# A helical minibinder for an HPr kinase/phosphorylase domain protein

A phenylalanine projects from one helix of the target, offering its flat, nonpolar ring to an approaching partner. Nearby lies a leucine-rich surface bordered by acidic side chains and a tyrosine-bearing loop. The target is an HPr kinase/phosphorylase C-terminal domain-containing protein from Bacillota, and the binder is a pair of helices, 70 residues in all.

Target sequence: MLQLHSSLIDFQGQGLMFLGPSGIGKTTQAELWNRYRDALIINGDIVFVQEKEDCFLGWGTPWHGSSPYCENASVPVKALVVLKQAPENSIRELTGFEKVTAVSNSVFYPQWLENGMELCLETLDHLLTRLPVYELRCRPDEEAVKLTEETIFH

Starting binder: QSEVEEVKEQIEENLREIEEAKREMERLEEEARRRGSSPEVDREIRELQRRLLRLLLQLKQNMRWLLAHQ

The predicted pose of the binder on its target:
Amino acid sequence: MLQLHSSLIDFQGQGLMFLGPSGIGKTTQAELWNRYRDALIINGDIVFVQEKEDCFLGWGTPWHGSSPYCENASVPVKALVVLKQAPENSIRELTGFEKVTAVSNSVFYPQWLENGMELCLETLDHLLTRLPVYELRCRPDEEAVKLTEETIFH
Amino acid sequence: QSEVEEVKEQIEENLREIEEAKREMERLEEEARRRGSSPEVDREIRELQRRLLRLLLQLKQNMRWLLAHQ
């Protein structure tokens, strides 16, 4: 199971993860989706991703994060969104090197034995192959939510 | 002291290997855009993806160790 520094929302039964460094607005973006699209916030700080045969399940538990948003639920992940702050809203899909680096930067890097690291790399490789990753450069506003929704859930 | 220097050398090697893998991945992705994808090009891209993941995680681990032992 992968552990990512991320928030997770459930929008109409589909999971959206917001990635980025501390303070970039992962929880803020989740709160905007809750406010403007009635999405359920599953967790605001740490997400656990479980590979299944046909999907990747995002979980807010088994651990209690530092975020006030901790739901004991899972949702199939639809996409990952890497956040950047910007004065104008824009979104693009990441591929190749950018995709790999953007997601790997958010992986919690526990002090694993080498075999544990290999298992983490295998799951992360499968995730990057099967799930889309977007970069959202945004203000914290409804326009950013609308743009993201139109791109990912059209 | 000598452990610090060994880790610094590993970091430098990781950075070189990451740059090499980045360039090769960019070349293959350009080839796929120009000529269309093929099973062989897709496999090479996935192999480079796995290599990059290993290198990036190793780099992160070494950087964390260095900061803790400086």

All structures and binding effects described here are computed, and experiments might show otherwise. Each step is compared with the baseline, the best design up to that point. Every swap is in the binder, and residues numbered above 70 belong to the target.

## 1. Positions 52, 53 and 56

The first step puts isoleucine in place of Leu52 and Leu56, and valine in place of Leu53. Leu52 touches the target's Phe97, Leu56 meets Thr101, and Leu53 sits among Val100, Leu124, Asp125 and Leu128.

Predicted binding is about the same, and the starting design remains the baseline. Ile52 adds Val100 and Ile56 adds Ser104, while Val53 reaches only Leu121 and Leu124. Gains and losses may cancel.

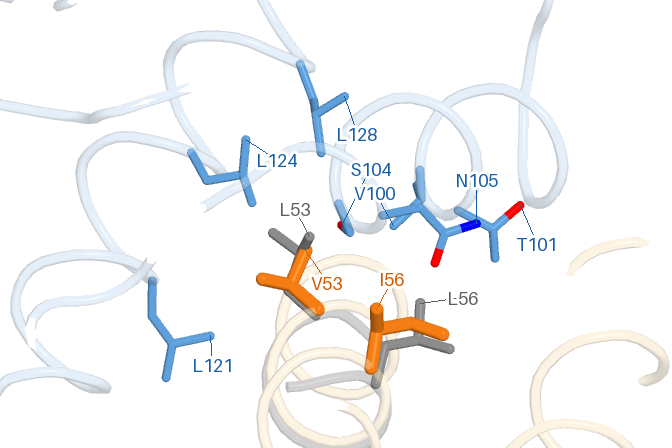
Valine in place of Leu53 and isoleucine in place of Leu56 near Thr101, Ser104 and Leu124, with old side chains gray, new ones orange and target residues blue. Throughout, dashed lines are the polar contacts of just the one model drawn; some don't hold up in repeat predictions, and the text doesn't count them.

## 2. Positions 29, 56 and 57

Alanine goes in place of Glu29, Leu56 and Leu57. The glutamate hydrogen-bonds to the target's backbone at Gly96, Leu56 touches Thr101, and Leu57 lies against Tyr109 and Leu121.

The combination is predicted to diminish binding sharply and is discarded. No reliable bound arrangement emerges. Alanine probably leaves too little surface to meet the target, though the loss cannot be assigned to one swap.

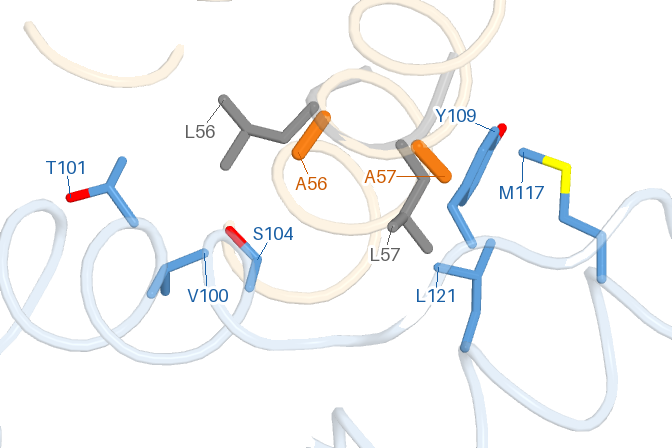
Alanine in place of Leu56 and Leu57, overlaid on the baseline's pose beside the target's Thr101, Tyr109 and Leu121.

## 3. Positions 49, 57 and 60

This step tries asparagine in place of Gln49, methionine in place of Leu57 and tyrosine in place of Lys60. Gln49 hydrogen-bonds to the target's Asp125 and Thr129, and Lys60 to the backbone of Ser104 and Val107. Both Leu57 and Lys60 touch Tyr109.

Predicted binding is greatly diminished, so the baseline stands. The variant cannot be placed with confidence. One possible cause is that asparagine, a carbon shorter than glutamine, falls short of its partners.

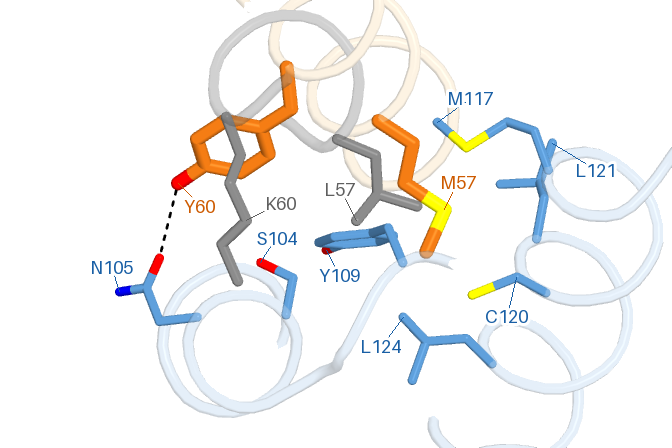
Tyrosine in place of Lys60 and methionine in place of Leu57, with the target's Ser104, Tyr109 and Leu121.

## 4. Positions 53 and 60

Isoleucine in place of Leu53 accompanies glutamine in place of Lys60. The leucine rests on the target's Val100, Leu124, Asp125 and Leu128, while the lysine engages Ser104, Val107 and Tyr109.

Together they are predicted to boost binding, and both join the baseline. Ile53 trades Val100 for Leu121, and Gln60 keeps only the bond to the Val107 backbone. Elsewhere, the binder's Arg50 gains a salt bridge to Glu122, and Leu56 reaches Val100 and Ser104. The helix may be seating more snugly.

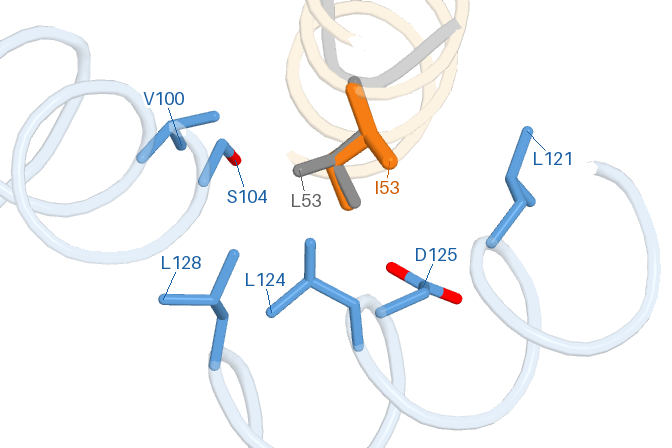
Isoleucine in place of Leu53 among the target's Val100, Leu121, Leu124 and Leu128.

## 5. Positions 29, 49 and 64

The swaps are tyrosine in place of Glu29, valine in place of Gln49 and lysine in place of Arg64. Here Glu29 grazes the target's Thr95 and Gly96, Gln49 bonds to Asp125 and Thr129, and Arg64 leans on Gln111.

This set is predicted to diminish binding severely and is dropped. Its contacts are uncertain, but a valine side chain cannot make glutamine's hydrogen bonds, which may contribute.

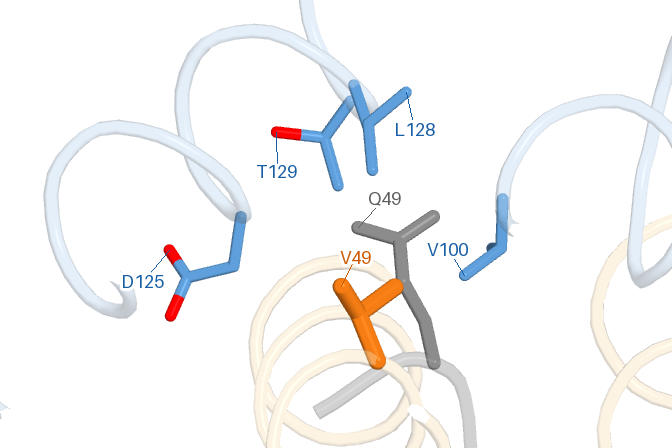
Valine in place of Gln49, facing the target's Val100, Asp125, Leu128 and Thr129.

## 6. Positions 18, 56 and 57

Leucine goes in place of Ile18, valine in place of Leu56 and phenylalanine in place of Leu57. Ile18 touches the target's Phe97, and Leu56 spans Val100, Thr101 and Ser104. Leu57 sits amid Tyr109, Met117, Cys120 and Leu121.

A predicted boost in binding makes this the baseline. Phe57 gives up Leu121 but adds Val107, Leu124 and a backbone hydrogen bond to Tyr109. Val56 exchanges Val100 for Asn105, whose backbone now bonds to the binder's Gln60, while Leu18 only brushes Phe97. The larger ring plausibly fills its hydrophobic pocket better, although its contribution is not isolated.

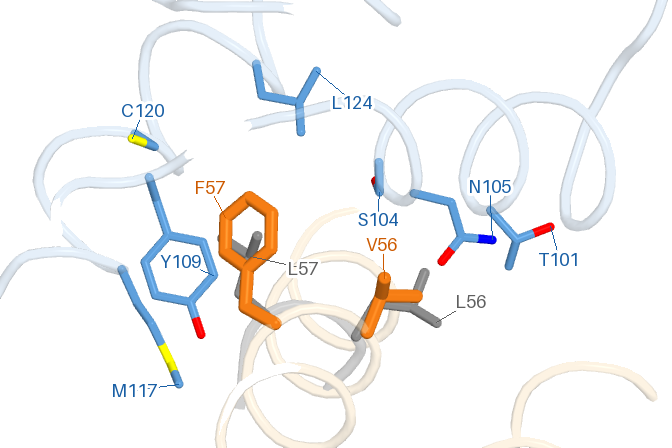
Phenylalanine in place of Leu57 and valine in place of Leu56, with the target's Asn105, Tyr109, Met117 and Leu124.

## 7. Position 52

The only swap is isoleucine in place of Leu52, which lies against the target's Phe97 and Val100.

It is predicted to boost binding and is kept. Ile52 has the same partners, but the binder's Leu18 now settles against Phe97, while Val56 loses Thr101 and Phe57 loses Cys120. Moving the side chain's branch nearer the backbone may improve the fit around Phe97.

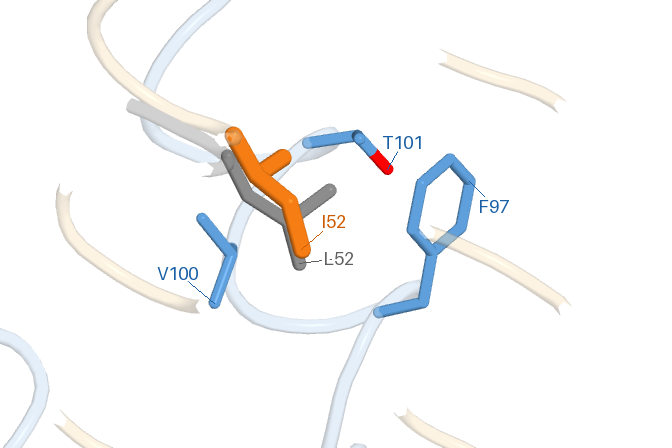
Isoleucine in place of Leu52 beside the target's Phe97, Val100 and Thr101.

## 8. Positions 37, 40 and 61

This step puts alanine in place of Ser37, serine in place of Glu40 and arginine in place of Gln61. Of the old residues, only Gln61 steadily engages the target, through a hydrogen bond to Tyr109.

The swaps are predicted to leave binding essentially unchanged and are not retained. Arg61 skims Tyr109 and Gln111, and the binder's Arg54 picks up Met117. The lost hydrogen bond may be worth little, or may be offset.

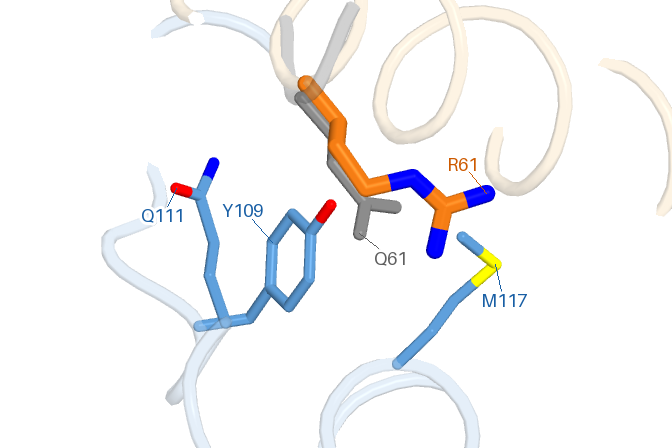
Arginine in place of Gln61 near the target's Tyr109, Gln111 and Met117.

## 9. Positions 49, 53 and 54

Tyrosine in place of Gln49 comes with methionine in place of Ile53 and histidine in place of Arg54. Gln49 bonds to the target's Asp125 and Thr129, Ile53 covers the neighboring leucines, and Arg54 forms a salt bridge with Glu118.

Predicted binding diminishes steeply, and the baseline holds. No dependable complex is found. Crowding at position 49 and loss of charge at 54 are both plausible causes.

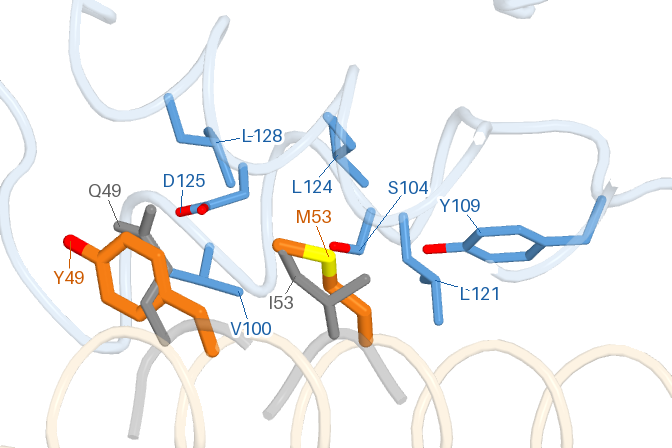
Methionine in place of Ile53 and tyrosine in place of Gln49, with the target's Val100, Leu124, Asp125 and Leu128.

## 10. Positions 18 and 46

Here phenylalanine stands in place of Leu18, and lysine in place of Arg46. Leu18 touches the target's Phe97. Arg46 makes a salt bridge with Asp125 and a hydrogen bond with Thr129.

The pair is predicted to diminish binding greatly and is set aside. Phe18 still meets Phe97, and Lys46 keeps the salt bridge but loses Thr129. Arginine's broad guanidinium group may span partners that lysine cannot, though the added bulk at 18 could also be responsible.

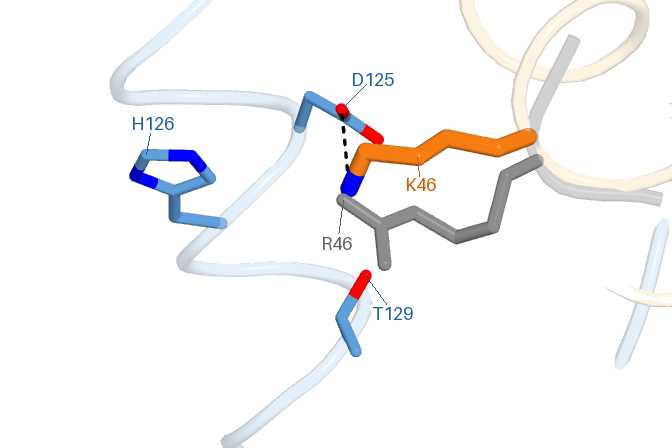
Lysine in place of Arg46 beside the target's Asp125, His126 and Thr129.

## 11. Positions 52 and 57

Tyrosine goes in place of Ile52, which touches the target's Phe97 and Val100. Glycine goes in place of Phe57, which contacts Val107, Tyr109, Met117 and Leu124.

Binding is predicted to diminish drastically, and neither swap survives. The binder's position becomes uncertain. Glycine would empty the pocket and loosen the helix, while tyrosine may be too large beside Phe97.

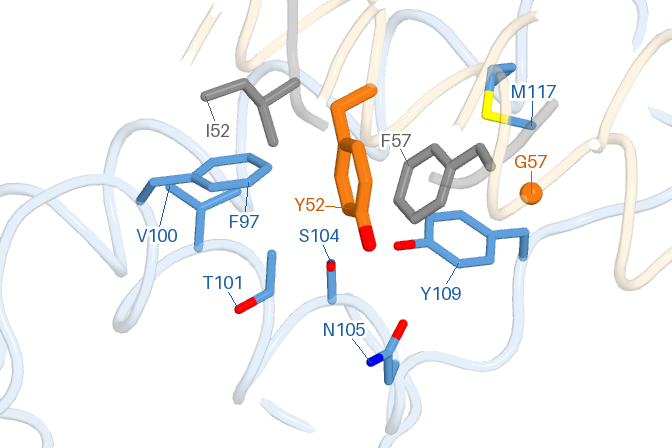
Glycine in place of Phe57 and tyrosine in place of Ile52, with the target's Phe97, Val100, Tyr109 and Met117.

## 12. Positions 29, 54 and 56

The variant has aspartate in place of Glu29, isoleucine in place of Arg54 and alanine in place of Val56. Glu29 bonds to the target's Gly96 backbone, Arg54 pairs with Glu118, and Val56 touches Ser104 and Asn105.

These swaps are predicted to diminish binding and are left behind. Ile54 rests on Met117 and Leu121 but cannot form the salt bridge. Asp29 and Ala56 hardly reach the target, and the binder's Gln60 loses its bond to Asn105. Several modest losses probably add up.

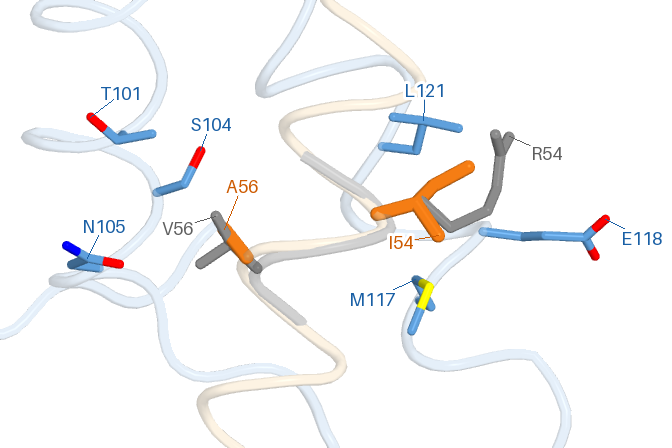
Isoleucine in place of Arg54 and alanine in place of Val56 near the target's Ser104, Met117, Glu118 and Leu121.

## 13. Positions 22, 46 and 49

This step sets valine in place of Lys22, tyrosine in place of Arg46 and histidine in place of Gln49. Lys22 lies against the target's Phe97, while Arg46 and Gln49 each hold Asp125 and Thr129.

Predicted binding is heavily diminished, leaving the baseline as it is. With no trustworthy model of the complex, disruption at either patch could explain the result.

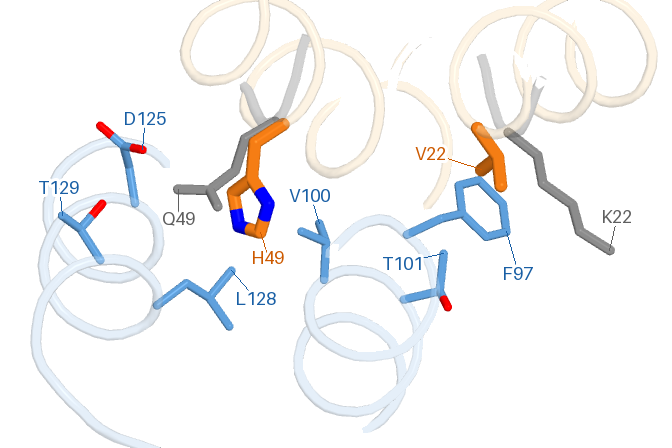
Histidine in place of Gln49 and valine in place of Lys22, overlaid on the baseline's pose with the target's Phe97, Asp125 and Thr129.

## 14. Positions 17, 29, 41 and 58

The swaps are glycine in place of Glu17, methionine in place of Glu29, and leucine in place of both Val41 and Gln58. Glu29 bonds to the target's Gly96 backbone and Gln58 grazes Met117. The other two have no lasting contact.

The set is predicted to boost binding and becomes the baseline. Met29 lies against Gly96, Leu58 settles onto Met117, and Phe57 regains Cys120. Positions 17 and 41 stay out of the interface, so wider nonpolar coverage is a reasonable, if unproven, explanation.

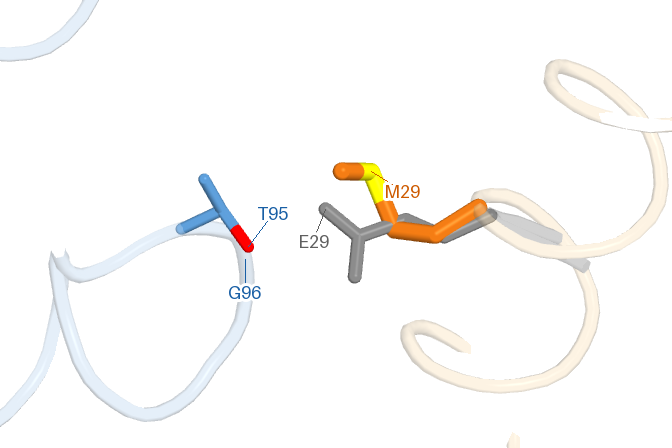
Methionine in place of Glu29 beside the target's Thr95 and Gly96.

## 15. Position 22

Isoleucine goes in place of Lys22, which rests against the target's Phe97.

On its own, this swap is predicted to diminish binding sharply, so lysine stays. No convincing bound arrangement remains. Lysine's long, flexible chain may lie along the ring, perhaps with an attraction between its charge and the aromatic face. Neither isoleucine nor the valine of step 13 could reproduce that.

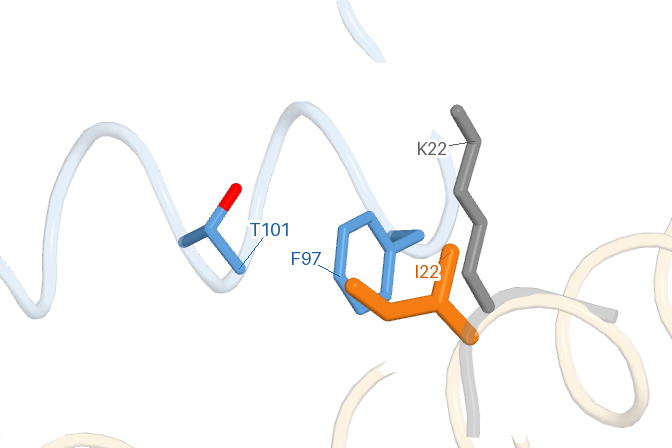
Isoleucine in place of Lys22, overlaid on the baseline's pose near the target's Phe97 and Thr101.

## 16. Positions 61, 64 and 69

Arginine in place of Gln61 is combined with threonine in place of Arg64 and asparagine in place of His69. Gln61 brushes the target's Tyr109 and Gln111, Arg64 just reaches Gln111, and His69 has no regular partner.

Predicted binding hardly moves, and the baseline is retained. Arg61 and Thr64 make only glancing contacts, and the binder's Gln60 loses its bond to Asn105. This end of the helix seems to contribute little.

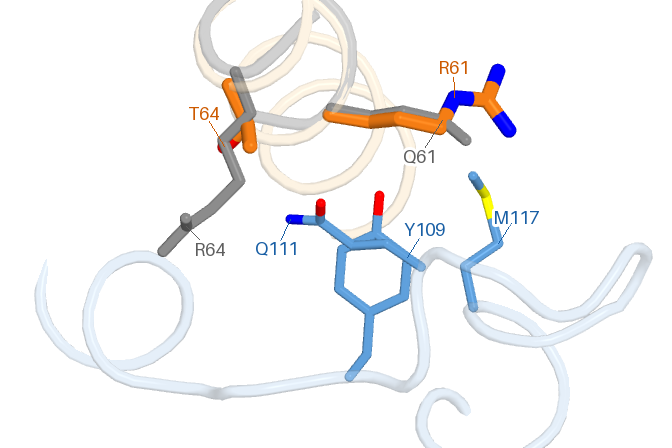
Arginine in place of Gln61 and threonine in place of Arg64, with the target's Tyr109, Gln111 and Met117.

## 17. Positions 30, 61 and 63

This step puts aspartate in place of Glu30, arginine in place of Gln61 and glutamine in place of Met63. Gln61 lightly touches the target's Tyr109 and Gln111, and the others make no persistent contact.

The swaps are predicted to boost binding and are adopted. Arg61 merely skims Tyr109, Gln111 and Met117, while Asp30 and Gln63 stay outside the interface. The contacts do not explain the gain, and the same arginine accompanies no improvement in steps 8 and 16.

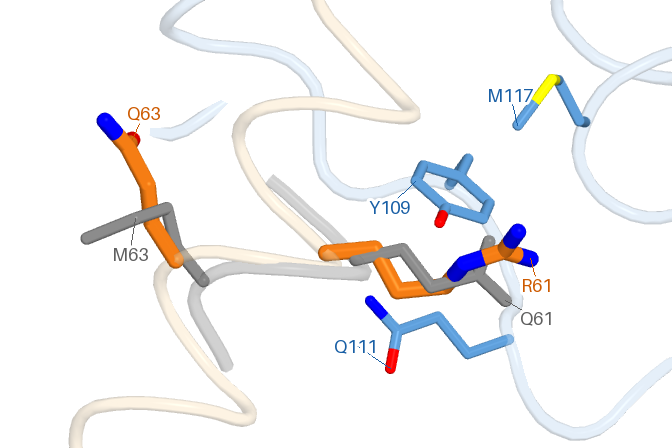
Arginine in place of Gln61 and glutamine in place of Met63, with the target's Tyr109, Gln111 and Met117.

## The resulting design

The best design overall carries the swaps of steps 4, 6, 7, 14 and 17. Together they are predicted to boost binding greatly over the start, and the interface is modelled with confidence.

Final binder: QSEVEEVKEQIEENLRGLEEAKREMERLMDEARRRGSSPELDREIRELQRRIIRLVFLLQRNQRWLLAHQ

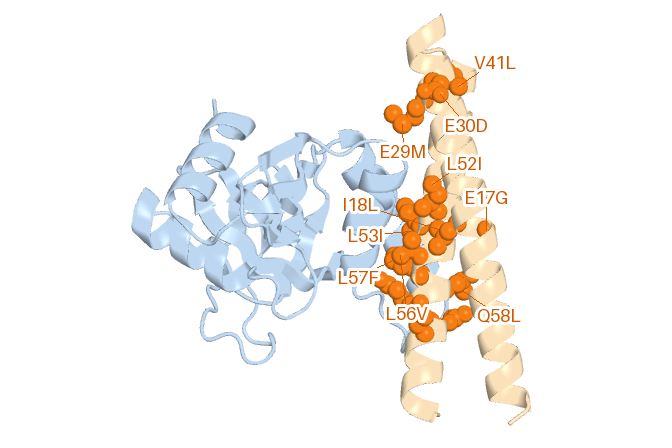
The whole final complex, with the target pale blue, the binder pale orange and side chains that differ from the start shown as orange spheres.

## What this target asks of a binder

The predictions favor a closely fitted nonpolar face on the binder's second helix. Ile52 meets the target's Phe97 and Val100, Ile53 covers the leucine patch, and Val56 lies against Ser104 and Asn105. A large aromatic side chain at 57 suits the pocket by Tyr109 and Met117, with Leu58 alongside. From the first helix, Leu18, Lys22 and Met25 surround Phe97, and Met29 covers Gly96. Only the preferences for Ile52 and Lys22 rest on single swaps; the others are inferred from combinations and contacts.

Around this core, the predictions favor long polar side chains. Arg46 and Gln49 hold the target's Asp125 and Thr129, Arg50 and Arg54 pair with Asp125 and Glu118, and Gln60 reaches the backbone of Asn105.

They weigh against isoleucine at 22 and against trimming the central hydrophobic residues to alanine or glycine. Replacing Arg46, Gln49 or Arg54 also looks risky: every variant that does so has diminished predicted binding, though always in company with other swaps.